# Nanobody variants against a Sulfolobaceae DNA-binding protein

The target was a DNA-binding protein from Sulfolobaceae: MSKDEKEEEKKVDVKSLVNIIPPASSLKKSKAPPKEKRVKMKKRPDIDQGIILISSKLATELGISDEAEVSVKGKRAKFKVIIQDGLPDTEIYGNDADMIKLGLEDNSTVSVRASK

The starting nanobody, numbered sequentially along its chain, was: QVQLQESGGGLVQAGGSLRLSCTTSGFTSSLNYLSWFRQAPGEEREFVGAIFPYIRRTDYADSVKGRFTISRDNAKNTFYLQMNSLKTEDTAVYYCAAARSSELKPGIEGYHDYWGQGTQVTVSS

Folding the sequences together gives this model.
Amino acid sequence: MSKDEKEEEKKVDVKSLVNIIPPASSLKKSKAPPKEKRVKMKKRPDIDQGIILISSKLATELGISDEAEVSVKGKRAKFKVIIQDGLPDTEIYGNDADMIKLGLEDNSTVSVRASK
Amino acid sequence: QVQLQESGGGLVQAGGSLRLSCTTSGFTSSLNYLSWFRQAPGEEREFVGAIFPYIRRTDYADSVKGRFTISRDNAKNTFYLQMNSLKTEDTAVYYCAAARSSELKPGIEGYHDYWGQGTQVTVSS
């Protein structure tokens, strides 16, 4: 009666991975807590919903590559990030409808951080 | 798995118009922008313009502003370069290129992950 659970993978021990010994440190999760920064969020008519535009300097400072989390007064939202040179590192830019959903008027202060 | 293919090139007299197409396959919303470049014989490839679908922006090199327009169709798998008031110095192979990076660097070739094979545009006087 074999139940079968395919636990045969035991025989193929994943722990015998080719990158075992030194990589114990590489298994340290990629989820270090991200830095946060308080910035002004301004509305831009040319940005789609779900997008924020940020400076290259701010992205580097906060370790943001393609997604960020914006929070204010207990609300949080994730946004796809577009990074552009020449923008102030004290501001981010978003769609008006998204800001309304967060209860924000133009130039409101929010916290931003990498979401990954 | 992403492929770009240009079409619509050909021979046209100065002052005429052509529309180039860049048909995309294998990708969807993962691309952050698409650029057009061109290369005349013996010259380096130069930036022509770019479209940024998520921020409703188009950029153009100074040499083509007012004459060229980049757009996207409603099906969102084809991009166009409308070229009006063509000049003999517009003669080149035209390439479309696309980038996945969130960092907008449309004028820099190395920021583009995917390239088409090019289409020849020849403007005769």

All structures and binding effects here were predicted by computation, and none was measured in an experiment.

1. The first mutant, Y54W with R56K in CDR2, was predicted to diminish binding. Tryptophan kept the tyrosine's backbone hydrogen bond with target D48 and its packing against I51 and K80. Lysine preserved the salt bridge to target D48 but lost the arginine's backbone hydrogen bond and packing with D46. That loss may have mattered, though the edits were not separated. The starting nanobody remained the parent sequence.

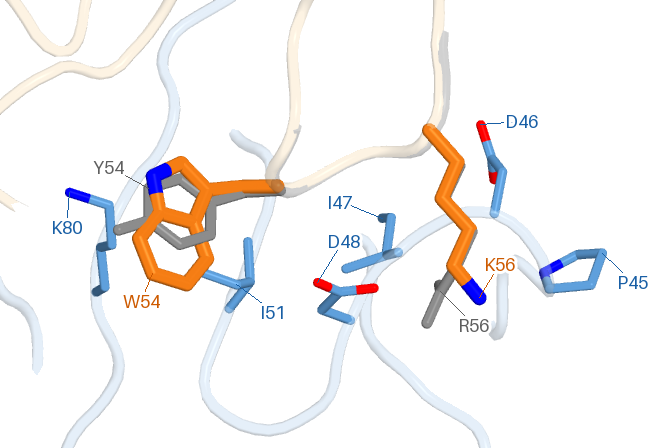
Y54W and R56K near target D46, D48, I51 and K80, with old side chains in gray, new ones in orange and target residues in blue. Only one of the repeated predictions is pictured each time, with dashes for its possible hydrogen bonds; only those that persist from model to model count as bonds in the text.

2. With Y54I and S102F, predicted affinity was far lower. In the parent sequence, S102 of CDR3 hydrogen-bonded to the backbone of target S65 and V81, and paired its own backbone with I83. Phenylalanine has no hydroxyl to offer, but the mutant could not be placed reliably on the target, so neither edit could be singled out. Both were dropped.

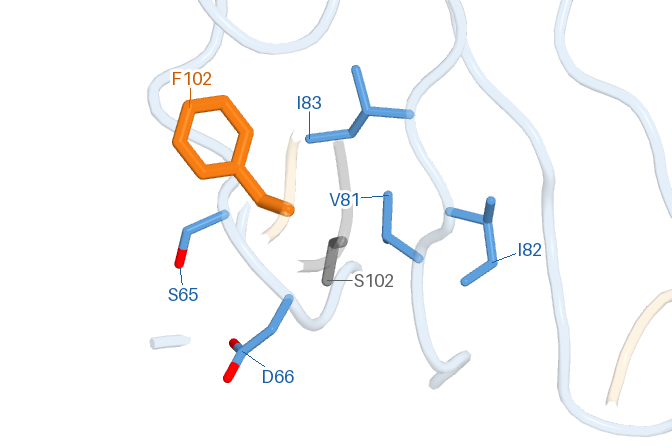
S102F overlaid on the parent's pose, beside target S65, V81 and I83.

3. P53R with S102V was predicted to be very harmful and was also dropped. Binder P53 had only grazed target D48, whereas S102 had sat against the strand carrying V81 and I83. A branched, nonpolar valine may have suited those polar backbone groups poorly, though no dependable binding geometry emerged to show it.

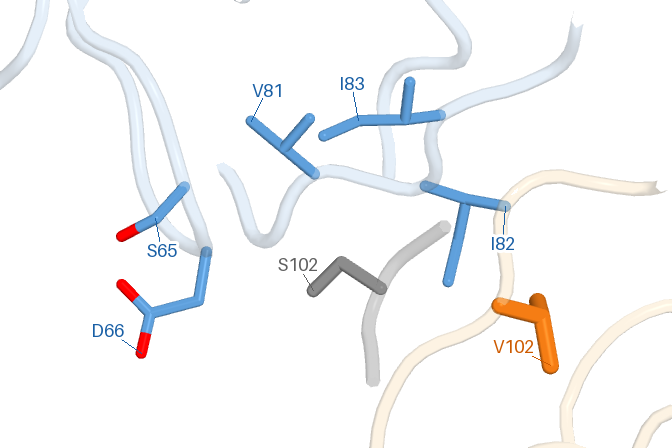
S102V superimposed on the parent's pose, near target S65, V81 and I83.

4. Two tyrosines, R56Y and S102Y, were predicted to diminish binding greatly. One removed the positive charge that had paired with target D48, and the other put a large ring where serine had met the target backbone. The mutant's own contacts were uncertain, and the parent sequence stayed.

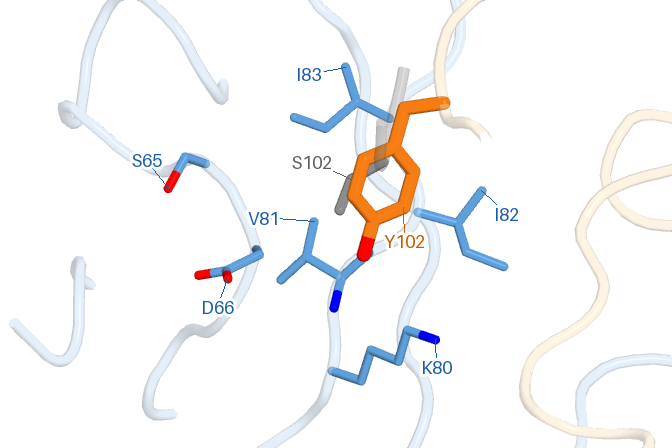
S102Y with target S65, D66 and K80 to I83.

5. R56N combined with L104F gave a much lower predicted affinity. Binder L104 had rested against target I82 and shared a backbone hydrogen bond with I83. An aromatic ring might have disturbed that fit, and asparagine could not replace the salt bridge from R56 to target D48. Without a trustworthy complex, both explanations remained guesses. Neither edit was kept.

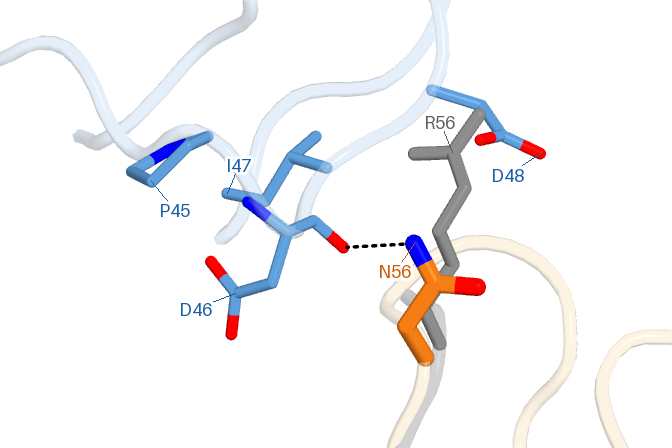
R56N beside target P45, D46, I47 and D48.

6. N32M and L104V were together predicted to be strongly harmful. N32, in CDR1, had hydrogen-bonded to target K80, and both original residues had packed against target I82. Methionine lacks the amide and valine has less reach than leucine, so the pair may have loosened the hold on this strand. The binding position was unresolved, and the edits were discarded.

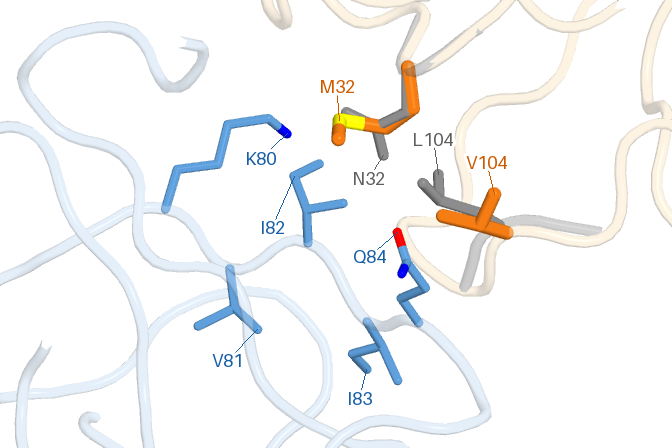
N32M and L104V laid onto the parent's pose, along target K80 to Q84.

7. R100T with S102N, both in CDR3, was predicted to boost binding. Asparagine retained serine's hydrogen bonds to target S65, V81 and I83, and extended its packing from I83 alone to V81 and I82 as well. Binder position 100 made no lasting target contact as either residue. The extra packing was one possible cause, and an indirect effect of T100 on the loop was another. This mutant became the parent sequence.

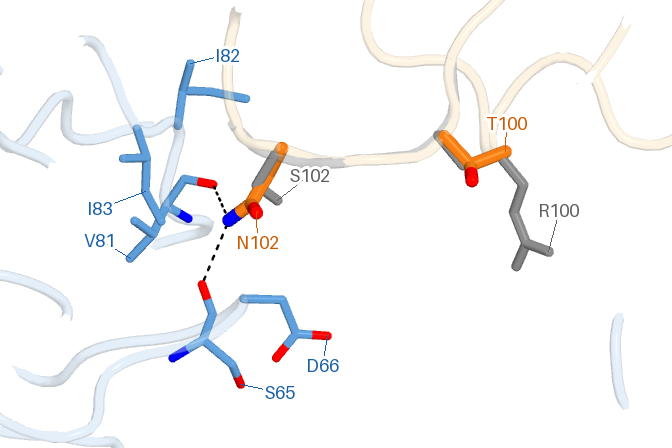
S102N and R100T, with the old binder laid onto the new pose and target S65, D66 and V81 to I83 drawn.

8. Predicted affinity was far lower after F27R and N102D, and neither was retained. F27, in CDR1, had made no regular contact with the target. Aspartate resembles asparagine in shape, but its charged side chain cannot donate hydrogen bonds, a plausible handicap beside the backbone of target S65 and V81. No reliable complex was available to confirm this.

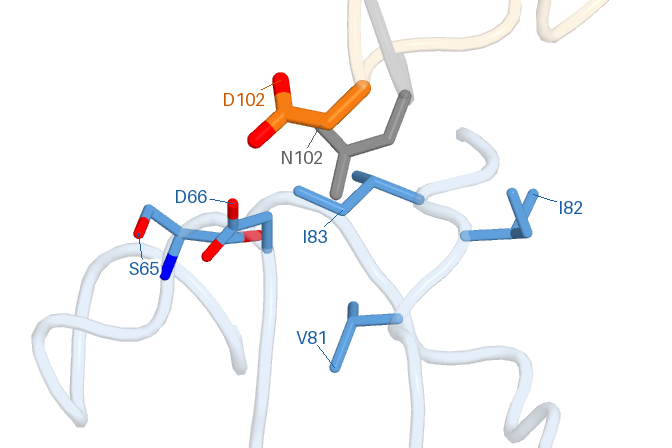
N102D overlaid on the parent's pose, near target S65, D66 and V81.

9. N102S, a return to serine, came with E103L, and the pair was predicted to be helpful. Serine kept the hydrogen bonds while giving up the packing on target V81 and I82, and binder I55 gained contact with I82. Leucine lay against target I83, as glutamate had. A nonpolar side chain probably suited that isoleucine better, and in the starting complex E103 had also been near the like charge of target D85. E103L was not tested alone, however. Both edits entered the parent sequence.

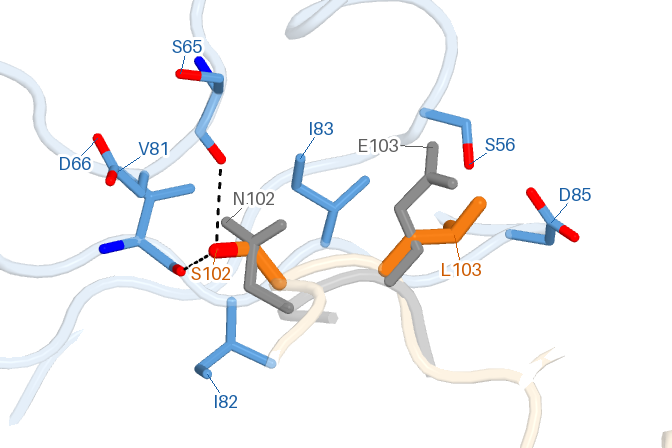
N102S and E103L with target S65, V81, I82, I83 and D85.

10. S102D alone was predicted to diminish binding severely and was rejected. The mutant had no well-defined position on the target, but here the effect belonged to one edit. Aspartate likely cost the hydrogen bonds that serine gave to the backbone of target S65 and V81, while bringing a negative charge near D66.

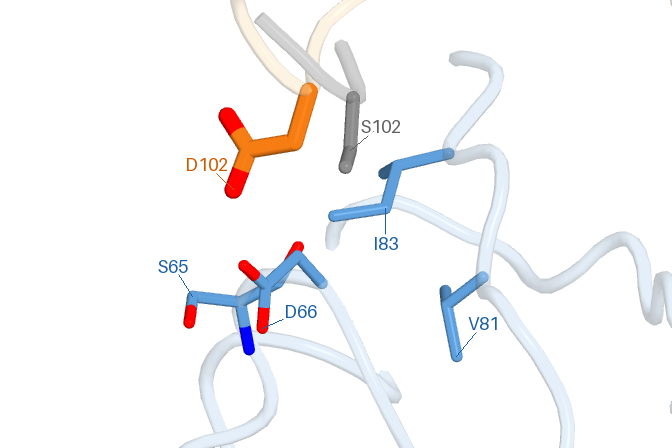
S102D superimposed on the parent's pose, beside target S65, D66, V81 and I83.

11. On its own, R56K was predicted to be harmless, with no clear gain. Lysine held the backbone hydrogen bond and packing with target D46, but lost a hydrogen bond to the P45 backbone and the salt bridge with D48. Those two contacts therefore seemed dispensable here, in contrast perhaps to the D46 contacts lost in the first mutant. The parent sequence kept R56.

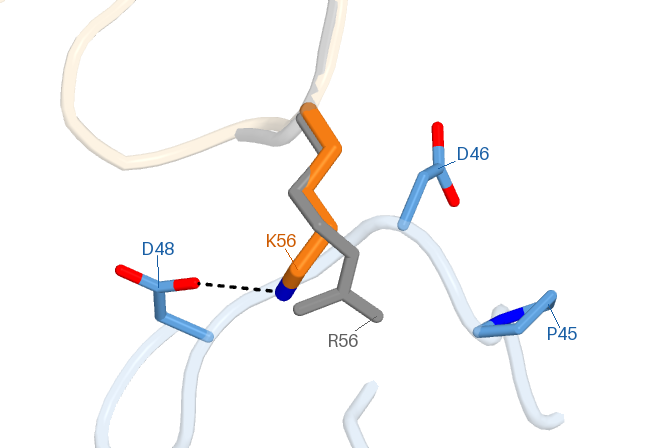
R56K next to target P45, D46 and D48.

12. P53L, in CDR2, gave a higher predicted affinity. Like proline, the leucine only brushed target D48, so its own contacts did not explain the result. Nearby, though, binder I55 gained packing against the target's L53. Replacing a rigid proline may have let the loop settle onto that nonpolar surface. The edit was carried into the parent sequence.

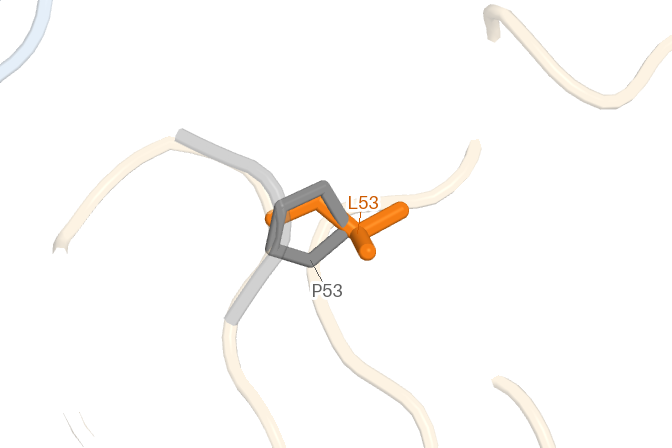
P53L in the binder, with no target residue close enough to be drawn.

13. K105N was predicted to be harmful. The CDR3 lysine had formed a salt bridge with target D85, whereas the shorter, neutral asparagine found no consistent partner. The lost charge pair was the likely reason, and K105 stayed.

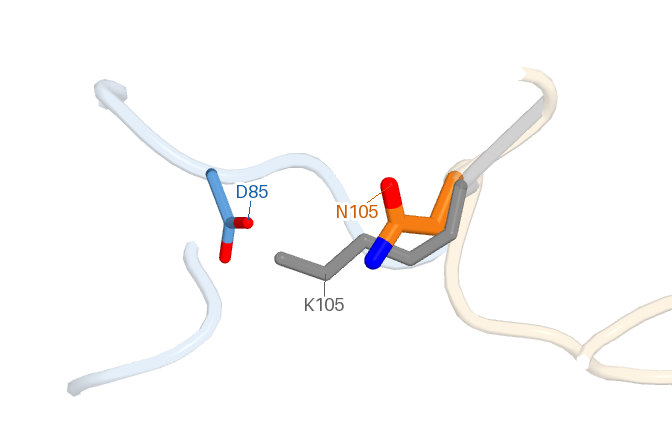
K105N and target D85.

14. For R56M with S102R, predicted affinity was lower. Methionine preserved the backbone hydrogen bond and packing with target D46. Arginine at 102 kept the backbone pairing with target I83, packed along K80, V81 and I83, and formed a salt bridge with D66. However, it gave up the hydrogen bonds to S65 and V81 and came close to the positive K80. Binder N32 and Y54 also lost their contacts with K80, and I55 left target L53. The new salt bridge apparently could not offset these changes, and the mutant was set aside.

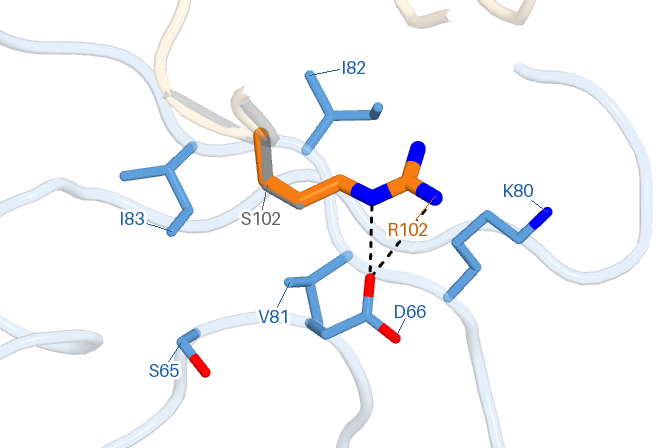
S102R among target S65, D66, K80, V81 and I83.

15. Y54H was predicted to be neutral. Histidine maintained the backbone hydrogen bond with target D48 and the packing on I51 and K80, and also reached I82. The smaller ring seemed to serve about equally well, and the parent sequence retained tyrosine.

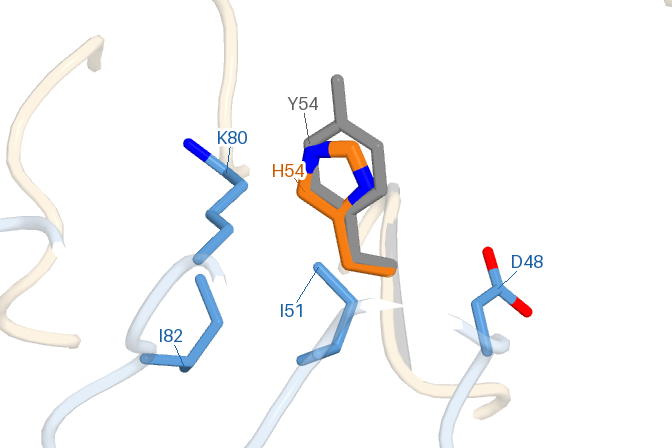
Y54H with target D48, I51, K80 and I82.

16. Combining Y54H with R57T left predicted affinity about the same. Histidine behaved as before, while threonine lost the arginine's hydrogen bond to target Q84 and only skimmed D46. In CDR3, S102 gained a hydrogen bond to target D66 and stopped packing on I83, and L104 picked up contact with Q84. These shifts were either minor or offset one another, and neither edit was adopted.

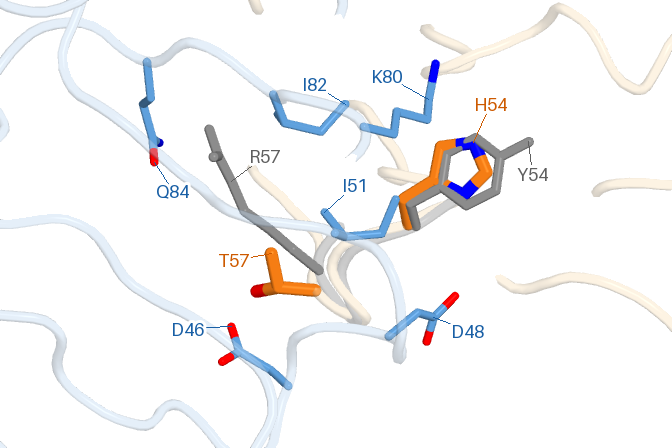
Y54H and R57T with target D46, D48, I51, K80, I82 and Q84.

17. R57T with S102N was predicted to be harmless but no improvement. The bond to target Q84 disappeared again, asparagine kept serine's hydrogen bonds while adding packing on V81 and I82, and binder I55 reached target I47. That result cautioned against crediting asparagine alone for the seventh mutant's predicted gain. The parent sequence was unchanged.

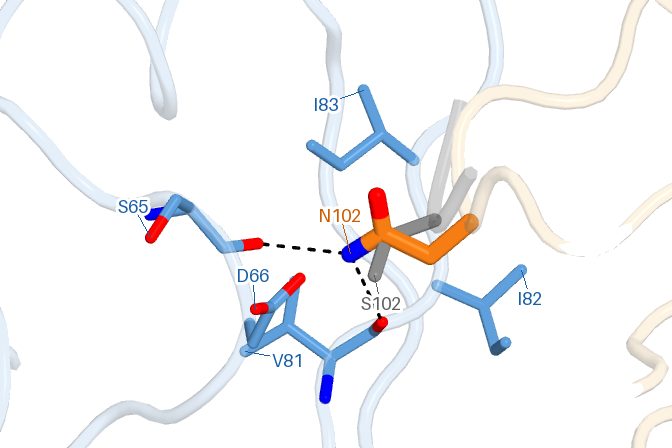
S102N beside target S65, V81, I82 and I83.

18. R57G and Y111L made little difference to predicted binding and were not kept. Glycine gave up the hydrogen bond to target Q84, and position 111 in CDR3 had no persistent target contact before or after. Together with the R57T mutants, this suggested that the R57 side chain contributed little.

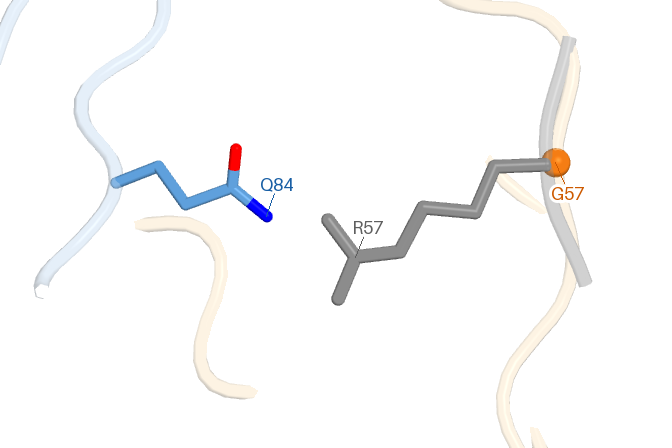
R57G and target Q84.

The best design was the twelfth mutant, which differed from the start by P53L, R100T and E103L. Its predicted affinity was far higher than that of the starting nanobody, and its interface was modelled with confidence.

Its sequence was: QVQLQESGGGLVQAGGSLRLSCTTSGFTSSLNYLSWFRQAPGEEREFVGAIFLYIRRTDYADSVKGRFTISRDNAKNTFYLQMNSLKTEDTAVYYCAAATSSLLKPGIEGYHDYWGQGTQVTVSS

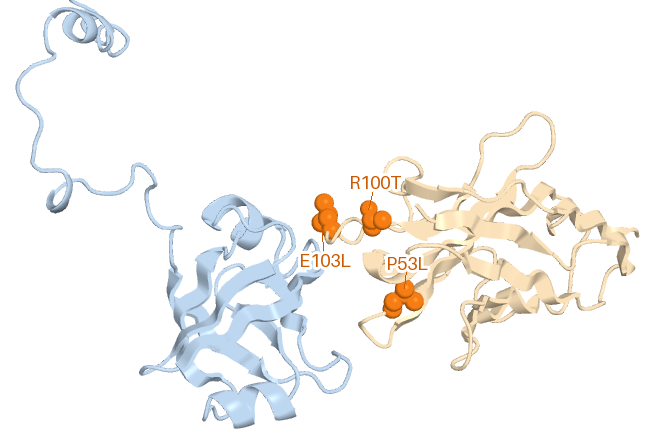
The whole final complex, with the target in pale blue, the binder in pale orange and the side chains from P53L, R100T and E103L as orange spheres.

The predictions favored a binder whose CDR3 lay along the target strand from K80 to Q84, with binder positions 102 and 104 making backbone hydrogen bonds to I83. Position 102 was best served by a small, neutral hydrogen-bond donor, serine or asparagine, facing the backbone of target S65 and V81. The best design placed leucines at 103 and 104 against target I83 and I82, a positive lysine at 105 opposite D85, and the amide of N32 beside K80. It also carried T100, whose separate contribution was unknown.

In CDR2, the predictions favored leucine over proline at 53, tyrosine or histidine at 54 against target I51 and K80, and nonpolar contact from I55 to target L53 and I82. Binder positions 54 and 56 held target D48 and D46 through backbone hydrogen bonds. Arginine or lysine served at 56, and 57 tolerated small side chains.

The clearest things to avoid were aspartate at binder position 102 and loss of the positive charge at 105. Mutants with aromatic residues, valine or arginine at 102, or with replacements at 32 or 104, also had lower predicted affinity, although each carried a second edit that could have shared the blame.